Biochemist: A tryptophan on one of the target's strands sits in the middle of this site, with loops from both antibody chains around it. The target is a HicA family toxin from a type II toxin-antitoxin system of a Dehalococcoidia bacterium, and the binder is an antibody Fv.

The target sequence is: MPHSRAFTVLSAALEELGYHEHGESNGVYLLTTYRNVHWVLLEDNENLTIEEQIAALLRQGIEMSALYGAIVRLSEDPGGS

The starting heavy-chain and light-chain sequences are: VH: DVQLQESGPSLVKPSQTLSLTCSVTGDSVSKNFWSWIRKFPGNRLEYMGFVLSKGSTEYNPSLKSRISITRDTSKNQYYLDLNSVTTEDTATYYCANFLGDYWGQGTLVTVSA VL: DIVLTQSPATLSVTPGNSVSLSCRASQSVASRLHWYQQKSHESPRLLIKYASTLESGIPSRFSGSGSGTDFTLSINSVETEDFGMYFCQQQYNLNMTFGGGTKLEIK

Structure prediction before any mutation:
Amino acid sequence: MPHSRAFTVLSAALEELGYHEHGESNGVYLLTTYRNVHWVLLEDNENLTIEEQIAALLRQGIEMSALYGAIVRLSEDPGGS
Amino acid sequence: DVQLQESGPSLVKPSQTLSLTCSVTGDSVSKNFWSWIRKFPGNRLEYMGFVLSKGSTEYNPSLKSRISITRDTSKNQYYLDLNSVTTEDTATYYCANFLGDYWGQGTLVTVSA
Amino acid sequence: DIVLTQSPATLSVTPGNSVSLSCRASQSVASRLHWYQQKSHESPRLLIKYASTLESGIPSRFSGSGSGTDFTLSINSVETEDFGMYFCQQQYNLNMTFGGGTKLEIK
């Protein structure tokens, strides 16, 4: 199954912020930073809005300005000038 | 509906391996992250580690040389093996899901000569 | 390891009175601090997640507050079923740790 749009956007933003996939169960992904200092869960679920997913990440301690900054940077034209 | 139950020996001799089983009903072992936690005499809790659905693990650094957490999806069980035990490993051992919503009843394991 | 120091170690209270239990972390854990109750001969029971979010099914007399390093579990109008051990747990990193616990007992 393809990932939801919200999951695709947010997983890419989290990768830019230094999170990497540690593992997954049933569509719930554990993402960690270097040496597992920080971690978040990101659910790949078509029924969750991106706003709900962002709120969940913020509750887990992702800094708002960092997250939105990463989302904005990834939405710019990365493939060209 | 989710139930976890620990099973295994209540007495283990020093230097042996402590082996426990967690039987899961109401959920699939392949669909969650599963943990072991222990409670020492004196009410100190220690998070021992967890296993993911595809067998990836994370262990408490203090135990990393001696601990193994594994699973068997066909039996819907996951396991704790703790090698080279000493009397300091005497504790009540709990299985639980990763986030701590569901716990087993706990099983007391005494390490004694 | 992130050390969680709970105080007091024992808290004696007459039912009907309100109490606050303290958990202090050795470094910031942001809001990734959870509270468990454990009664005699029972497994731990999650009460509060992420410092202040009440777990489903937990009575509203329980509440949590704090962030960073200082956290409080409050119980308004303690009932007889509330006596037992209370533990805080940090999930800031994957080396999760628990506090030493506070025993809530009848005065």

How do they meet?

Structural biologist: The structures and the effect of each mutation all come from computer prediction, not measurement. Numbering runs sequentially along each chain, without an antibody scheme. That tryptophan is the target's Trp39, beside its Leu30 and Leu41. The heavy chain also covers the target's His22 to Asn26, while the light chain meets Asn36 to Trp39 and reaches Gln60 on a helix.

Biochemist: What does light-chain Y92F do?

Structural biologist: Computed binding is essentially unchanged, so the starting design remains the incumbent. Tyr92, in CDR-L3, hydrogen-bonds to the target's His38 and rests against it. Phenylalanine keeps the ring contact without the bond, which suggests the hydroxyl adds little in this setting.

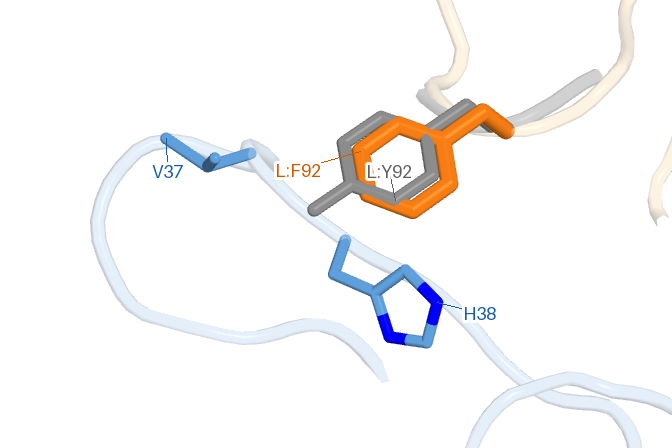
Light-chain Y92F beside the target's Val37 and His38, with the old side chain gray, the new one orange and target residues blue. Only one of the repeated predictions is pictured each time, with dashes for its possible hydrogen bonds; only those that persist from model to model count as bonds in the text.

Biochemist: And heavy-chain K31Y, in CDR-H1?

Structural biologist: It scores about level with the incumbent and is not kept. Lys31 lies against the target's Asn26, and tyrosine does the same. This loop contact seems indifferent to whether a charged chain or an aromatic ring supplies it.

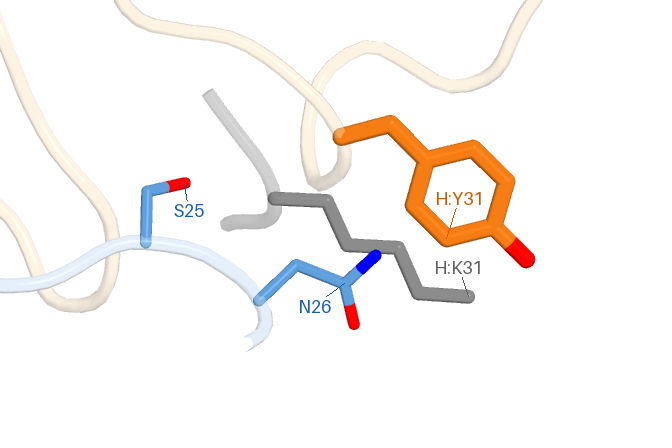
Heavy-chain K31Y near the target's Ser25 and Asn26.

Biochemist: What about heavy-chain L52D, in CDR-H2?

Structural biologist: That variant is predicted to bind better and becomes the incumbent. Leu52 touches the target's Gly23 and Leu30, whereas aspartate hydrogen-bonds to the backbone of its Glu24. Nearby, heavy-chain Lys54 gains a salt bridge with Glu24, and heavy-chain Phe33 and Phe98 pick up the target's Gly23 and Leu30, respectively. An accessible strand backbone offers polar groups that leucine cannot pair with, so aspartate probably seats the loop better.

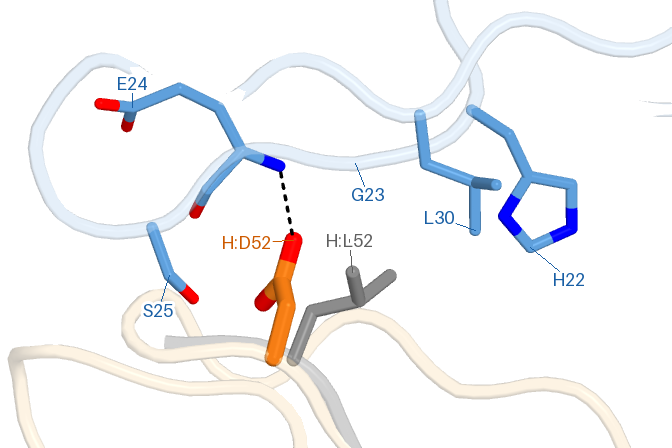
Heavy-chain L52D with the target's His22, Gly23, Glu24, Ser25 and Leu30.

Biochemist: How does light-chain Y92F fare now that heavy-chain Asp52 is in place?

Structural biologist: Here it is a poorer predicted binder, and tyrosine stays. In this incumbent, Tyr92 simply leans on the target's His38, with no hydrogen bond to lose, yet the phenylalanine variant has no reliable placement. The contacts do not explain the drop, but a mutation that is neutral in one background evidently need not be in another.

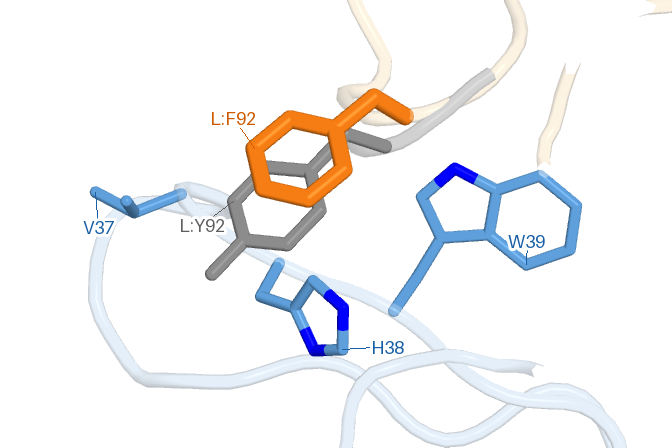
Light-chain Y92F alongside the target's Val37, His38 and Trp39.

Biochemist: What happens next door, with light-chain Q91L?

Structural biologist: Computed binding goes down sharply, and the mutation is dropped. Gln91 makes a hydrogen bond involving backbone to the target's Trp39. With leucine, the complex cannot be modelled with confidence. Any residue has a backbone, so my inference is that the polar side chain helps hold CDR-L3 in shape for that bond.

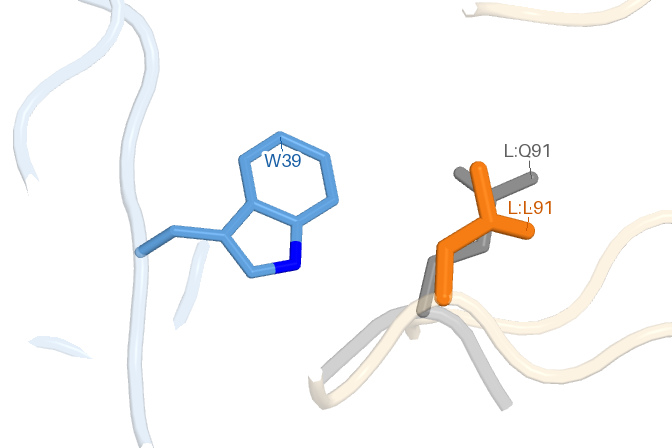
Light-chain Q91L next to the target's Trp39.

Biochemist: And light-chain R32L, in CDR-L1?

Structural biologist: It scores far below the incumbent. Arg32 hydrogen-bonds to the backbone of the target's Trp39 and Gln60 and lies against both, linking strand to helix. The leucine variant gives no trustworthy arrangement to inspect, but leucine has neither the reach nor the hydrogen-bond donors for such a bridge. Arginine stays.

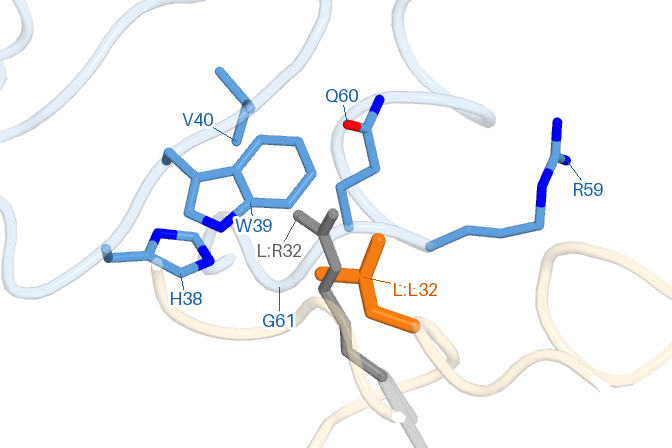
Light-chain R32L among the target's His38, Trp39, Val40, Arg59, Gln60 and Gly61.

Biochemist: What does heavy-chain S53L bring to CDR-H2?

Structural biologist: The variant is predicted to bind much worse and is set aside. Ser53 nestles against the target's Ser25, hydrogen-bonding to it and to the backbone of Glu24. How the leucine variant would sit is uncertain. It removes the hydroxyl and adds bulk at a close polar contact, and either could account for the loss.

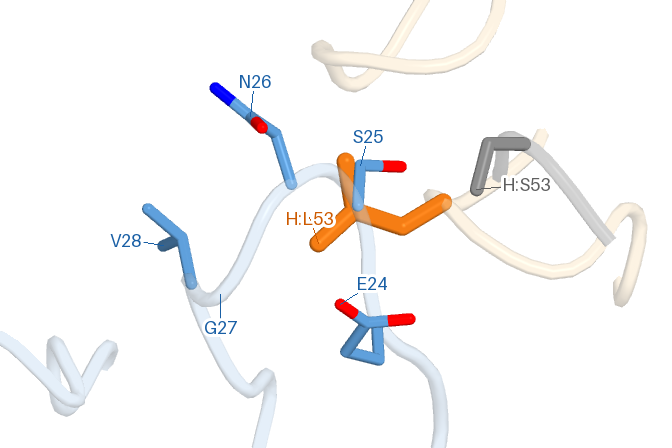
Heavy-chain S53L, laid onto the earlier design's pose, with the target's Glu24, Ser25, Asn26, Gly27 and Val28.

Biochemist: Light-chain L94I swaps one isomer for another. How does it compare?

Structural biologist: It is inferior by the score, so leucine remains. Leu94, in CDR-L3, fits among the target's Leu30, Thr32, Asn36 and Trp39. The isoleucine variant does not settle into a dependable pose. Isoleucine is similarly hydrophobic but branches closer to the backbone, which suggests that shape matters in this spot.

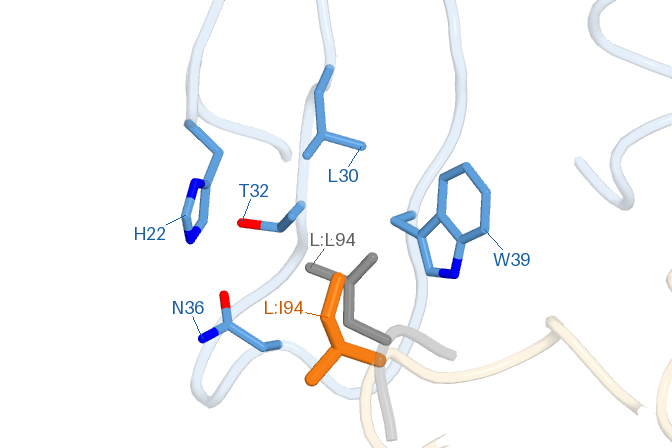
Light-chain L94I amid the target's His22, Leu30, Thr32, Asn36 and Trp39.

Biochemist: And heavy-chain E58D, in CDR-H2?

Structural biologist: Computed binding goes up by a large margin, making this the incumbent, with heavy-chain L52D+E58D. Glu58 hydrogen-bonds to the target's His22 and Asn36 and presses against His22. Aspartate, one methylene shorter, keeps both interactions with His22 but lets go of Asn36. That target residue now touches light-chain Asn93 and forms a backbone-mediated hydrogen bond with light-chain Leu94. The shorter acid plausibly leaves room for CDR-L3 to close in.

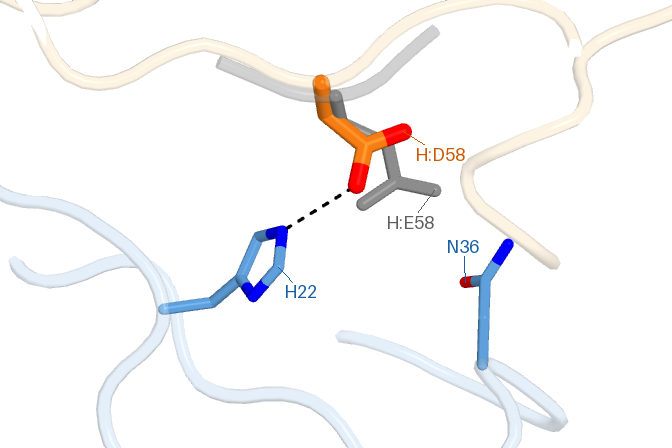
Heavy-chain E58D with the target's His22 and Asn36.

Biochemist: What comes of heavy-chain K54E, in the same loop?

Structural biologist: It scores below the incumbent and is not carried forward. Lys54 forms a salt bridge with the target's Glu24, and the mutation puts a negative charge close to that same carboxylate. Trading attraction for repulsion is the likely cost.

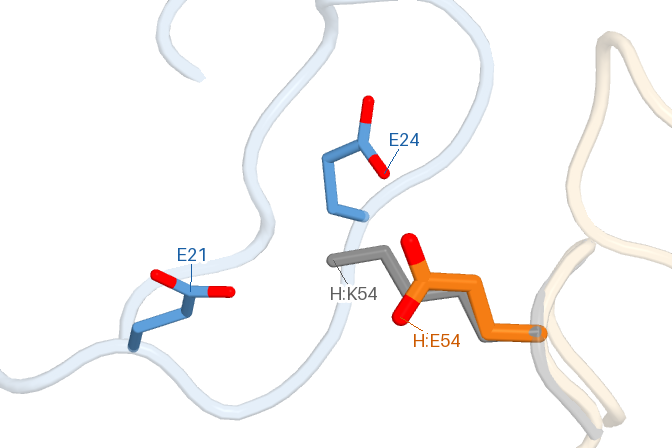
Heavy-chain K54E near the target's Glu21 and Glu24.

Biochemist: What about light-chain Y50L, in CDR-L2?

Structural biologist: That is a far poorer predicted binder, so tyrosine stays. Tyr50 rests on the target's Arg59, on the helix, and the prediction finds no convincing placement for the leucine variant. A flat aromatic ring is a good partner for arginine, and a branched aliphatic group may be unable to stand in for it.

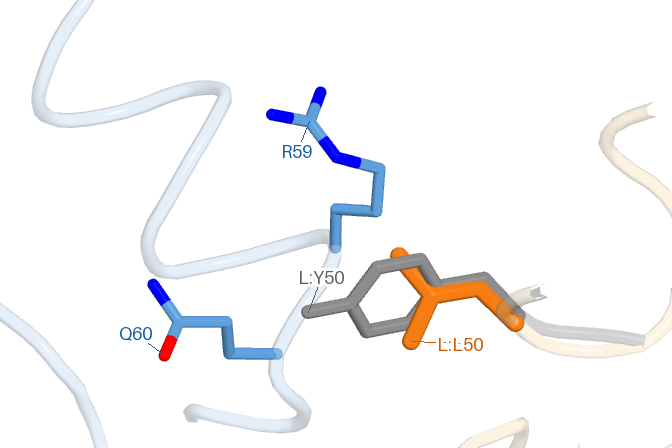
Light-chain Y50L, laid onto the earlier design's pose, beside the target's Arg59 and Gln60.

Biochemist: Back at heavy-chain position 52, what does D52G do?

Structural biologist: Computed binding goes down steeply, and aspartate is retained. Asp52 lies against the target's Glu24 and hydrogen-bonds to its backbone, while glycine hardly reaches it. Heavy-chain Ser53 trades its bonds to the target's Ser25 for new ones to Glu24, and heavy-chain Ser30 gains a backbone-mediated bond to Ser25, but the heavy-chain Lys54 salt bridge disappears. Since aspartate outscores both leucine and glycine, I infer that its polar anchoring matters, beyond merely removing bulk.

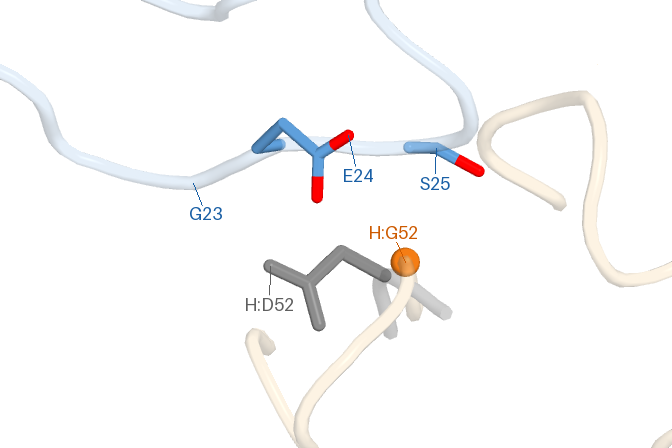
Heavy-chain D52G with the target's Gly23, Glu24 and Ser25.

Biochemist: And light-chain L94K?

Structural biologist: It is far inferior by the score and is discarded. In this incumbent, Leu94 contacts the target's His22, Leu30, Asn36 and Trp39, and has that backbone-mediated bond to Asn36. The lysine variant's pose is too uncertain to read, but it would bring a charge into a partly hydrophobic recess. Together with the isoleucine result, this points to a need for both nonpolar character and leucine's shape.

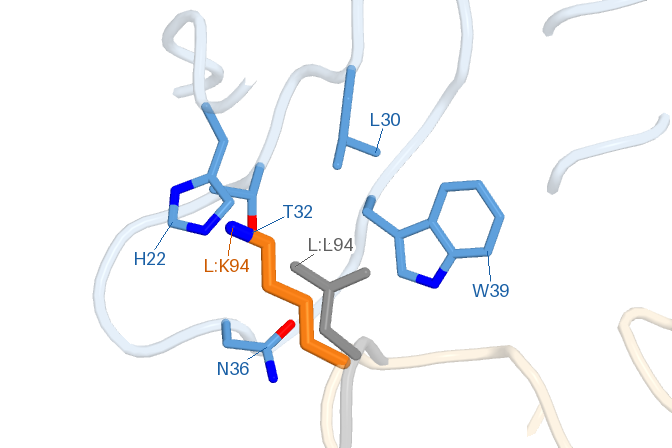
Light-chain L94K, laid onto the earlier design's pose, among the target's His22, Leu30, Thr32, Asn36 and Trp39.

Biochemist: How does light-chain Y50T turn out?

Structural biologist: It is predicted to bind worse, and the incumbent stands. Where Tyr50 meets the target's Arg59, threonine makes no consistent contact. Light-chain Arg32 gains a hydrogen bond to the target's Gln60, and light-chain Tyr92 a backbone-mediated one to Trp39. Meanwhile, heavy-chain Ser53 loses a bond to the target's Ser25, and light-chain Leu94 leaves His22. Both replacements for Tyr50 lack the ring, which probably matters, though the contacts do not show why leucine costs more.

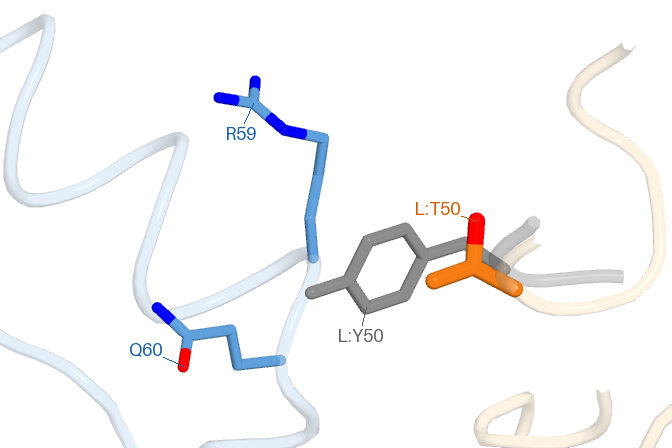
Light-chain Y50T by the target's Arg59 and Gln60.

Biochemist: What does heavy-chain F98L do in CDR-H3?

Structural biologist: It is superior by the score and takes over as the incumbent. Phe98 touches the target's Leu30 and Trp39, and leucine keeps only Trp39. However, heavy-chain Phe33 gains the target's Val28 and Leu41, and light-chain Gln91 now lies against Trp39. Heavy-chain Ser53 gives up a bond to the target's Ser25, and light-chain Leu94 loses touch with His22. The smaller hydrophobic side chain may let its neighbors settle more closely onto the sheet.

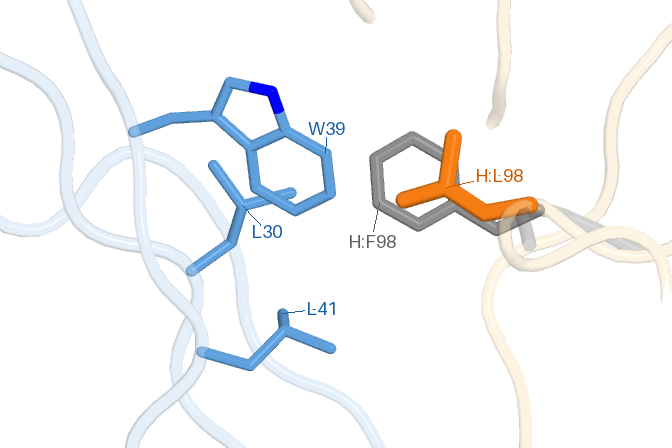
Heavy-chain F98L with the target's Leu30, Trp39 and Leu41.

Biochemist: Which design comes out best overall?

Structural biologist: The one with heavy-chain L52D+E58D+F98L and the original light chain. It is predicted to bind far better than the start, and its interface is modelled with confidence.

Its sequences are: VH: DVQLQESGPSLVKPSQTLSLTCSVTGDSVSKNFWSWIRKFPGNRLEYMGFVDSKGSTDYNPSLKSRISITRDTSKNQYYLDLNSVTTEDTATYYCANLLGDYWGQGTLVTVSA VL: DIVLTQSPATLSVTPGNSVSLSCRASQSVASRLHWYQQKSHESPRLLIKYASTLESGIPSRFSGSGSGTDFTLSINSVETEDFGMYFCQQQYNLNMTFGGGTKLEIK

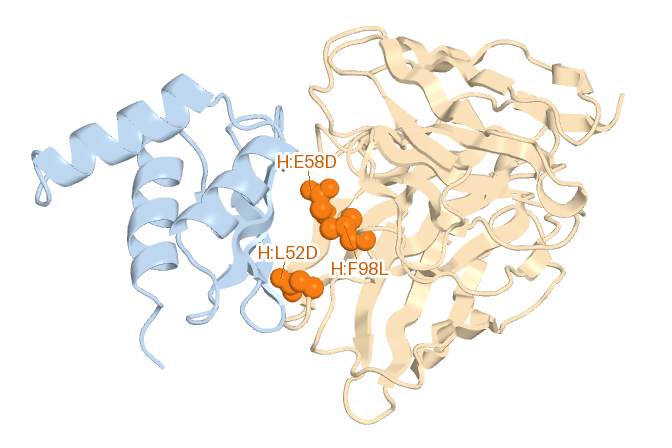
The whole final complex, with the target pale blue, the binder pale orange and the side chains that differ from the start as orange spheres.

Biochemist: So what does this target want from a binder?

Structural biologist: Around the target's Trp39, Leu30 and Leu41, the predictions favor well-fitted hydrophobic side chains, with leucine at light-chain 94 and heavy-chain 98. Heavy-chain Phe33, Phe50 and Leu99 also cover this patch, though no variant tests them.

Along the target's His22 to Ser25, they favor polar partners on the heavy chain: Asp52 and small Ser53 for the Glu24 backbone, Lys54 for its charge, and short Asp58 for His22. On the light chain, they favor Gln91 at the target's Trp39, Arg32 bridging to Gln60, and aromatic Tyr50 against the helix. Tyrosine is the safer choice at light-chain 92, while heavy-chain 31 accepts lysine or tyrosine in the starting background.

They disfavor leucine in place of those hydrogen-bonding residues, glycine at heavy-chain 52, an acid at heavy-chain 54, losing the ring at light-chain 50, and a charge or a branch near the backbone at light-chain 94.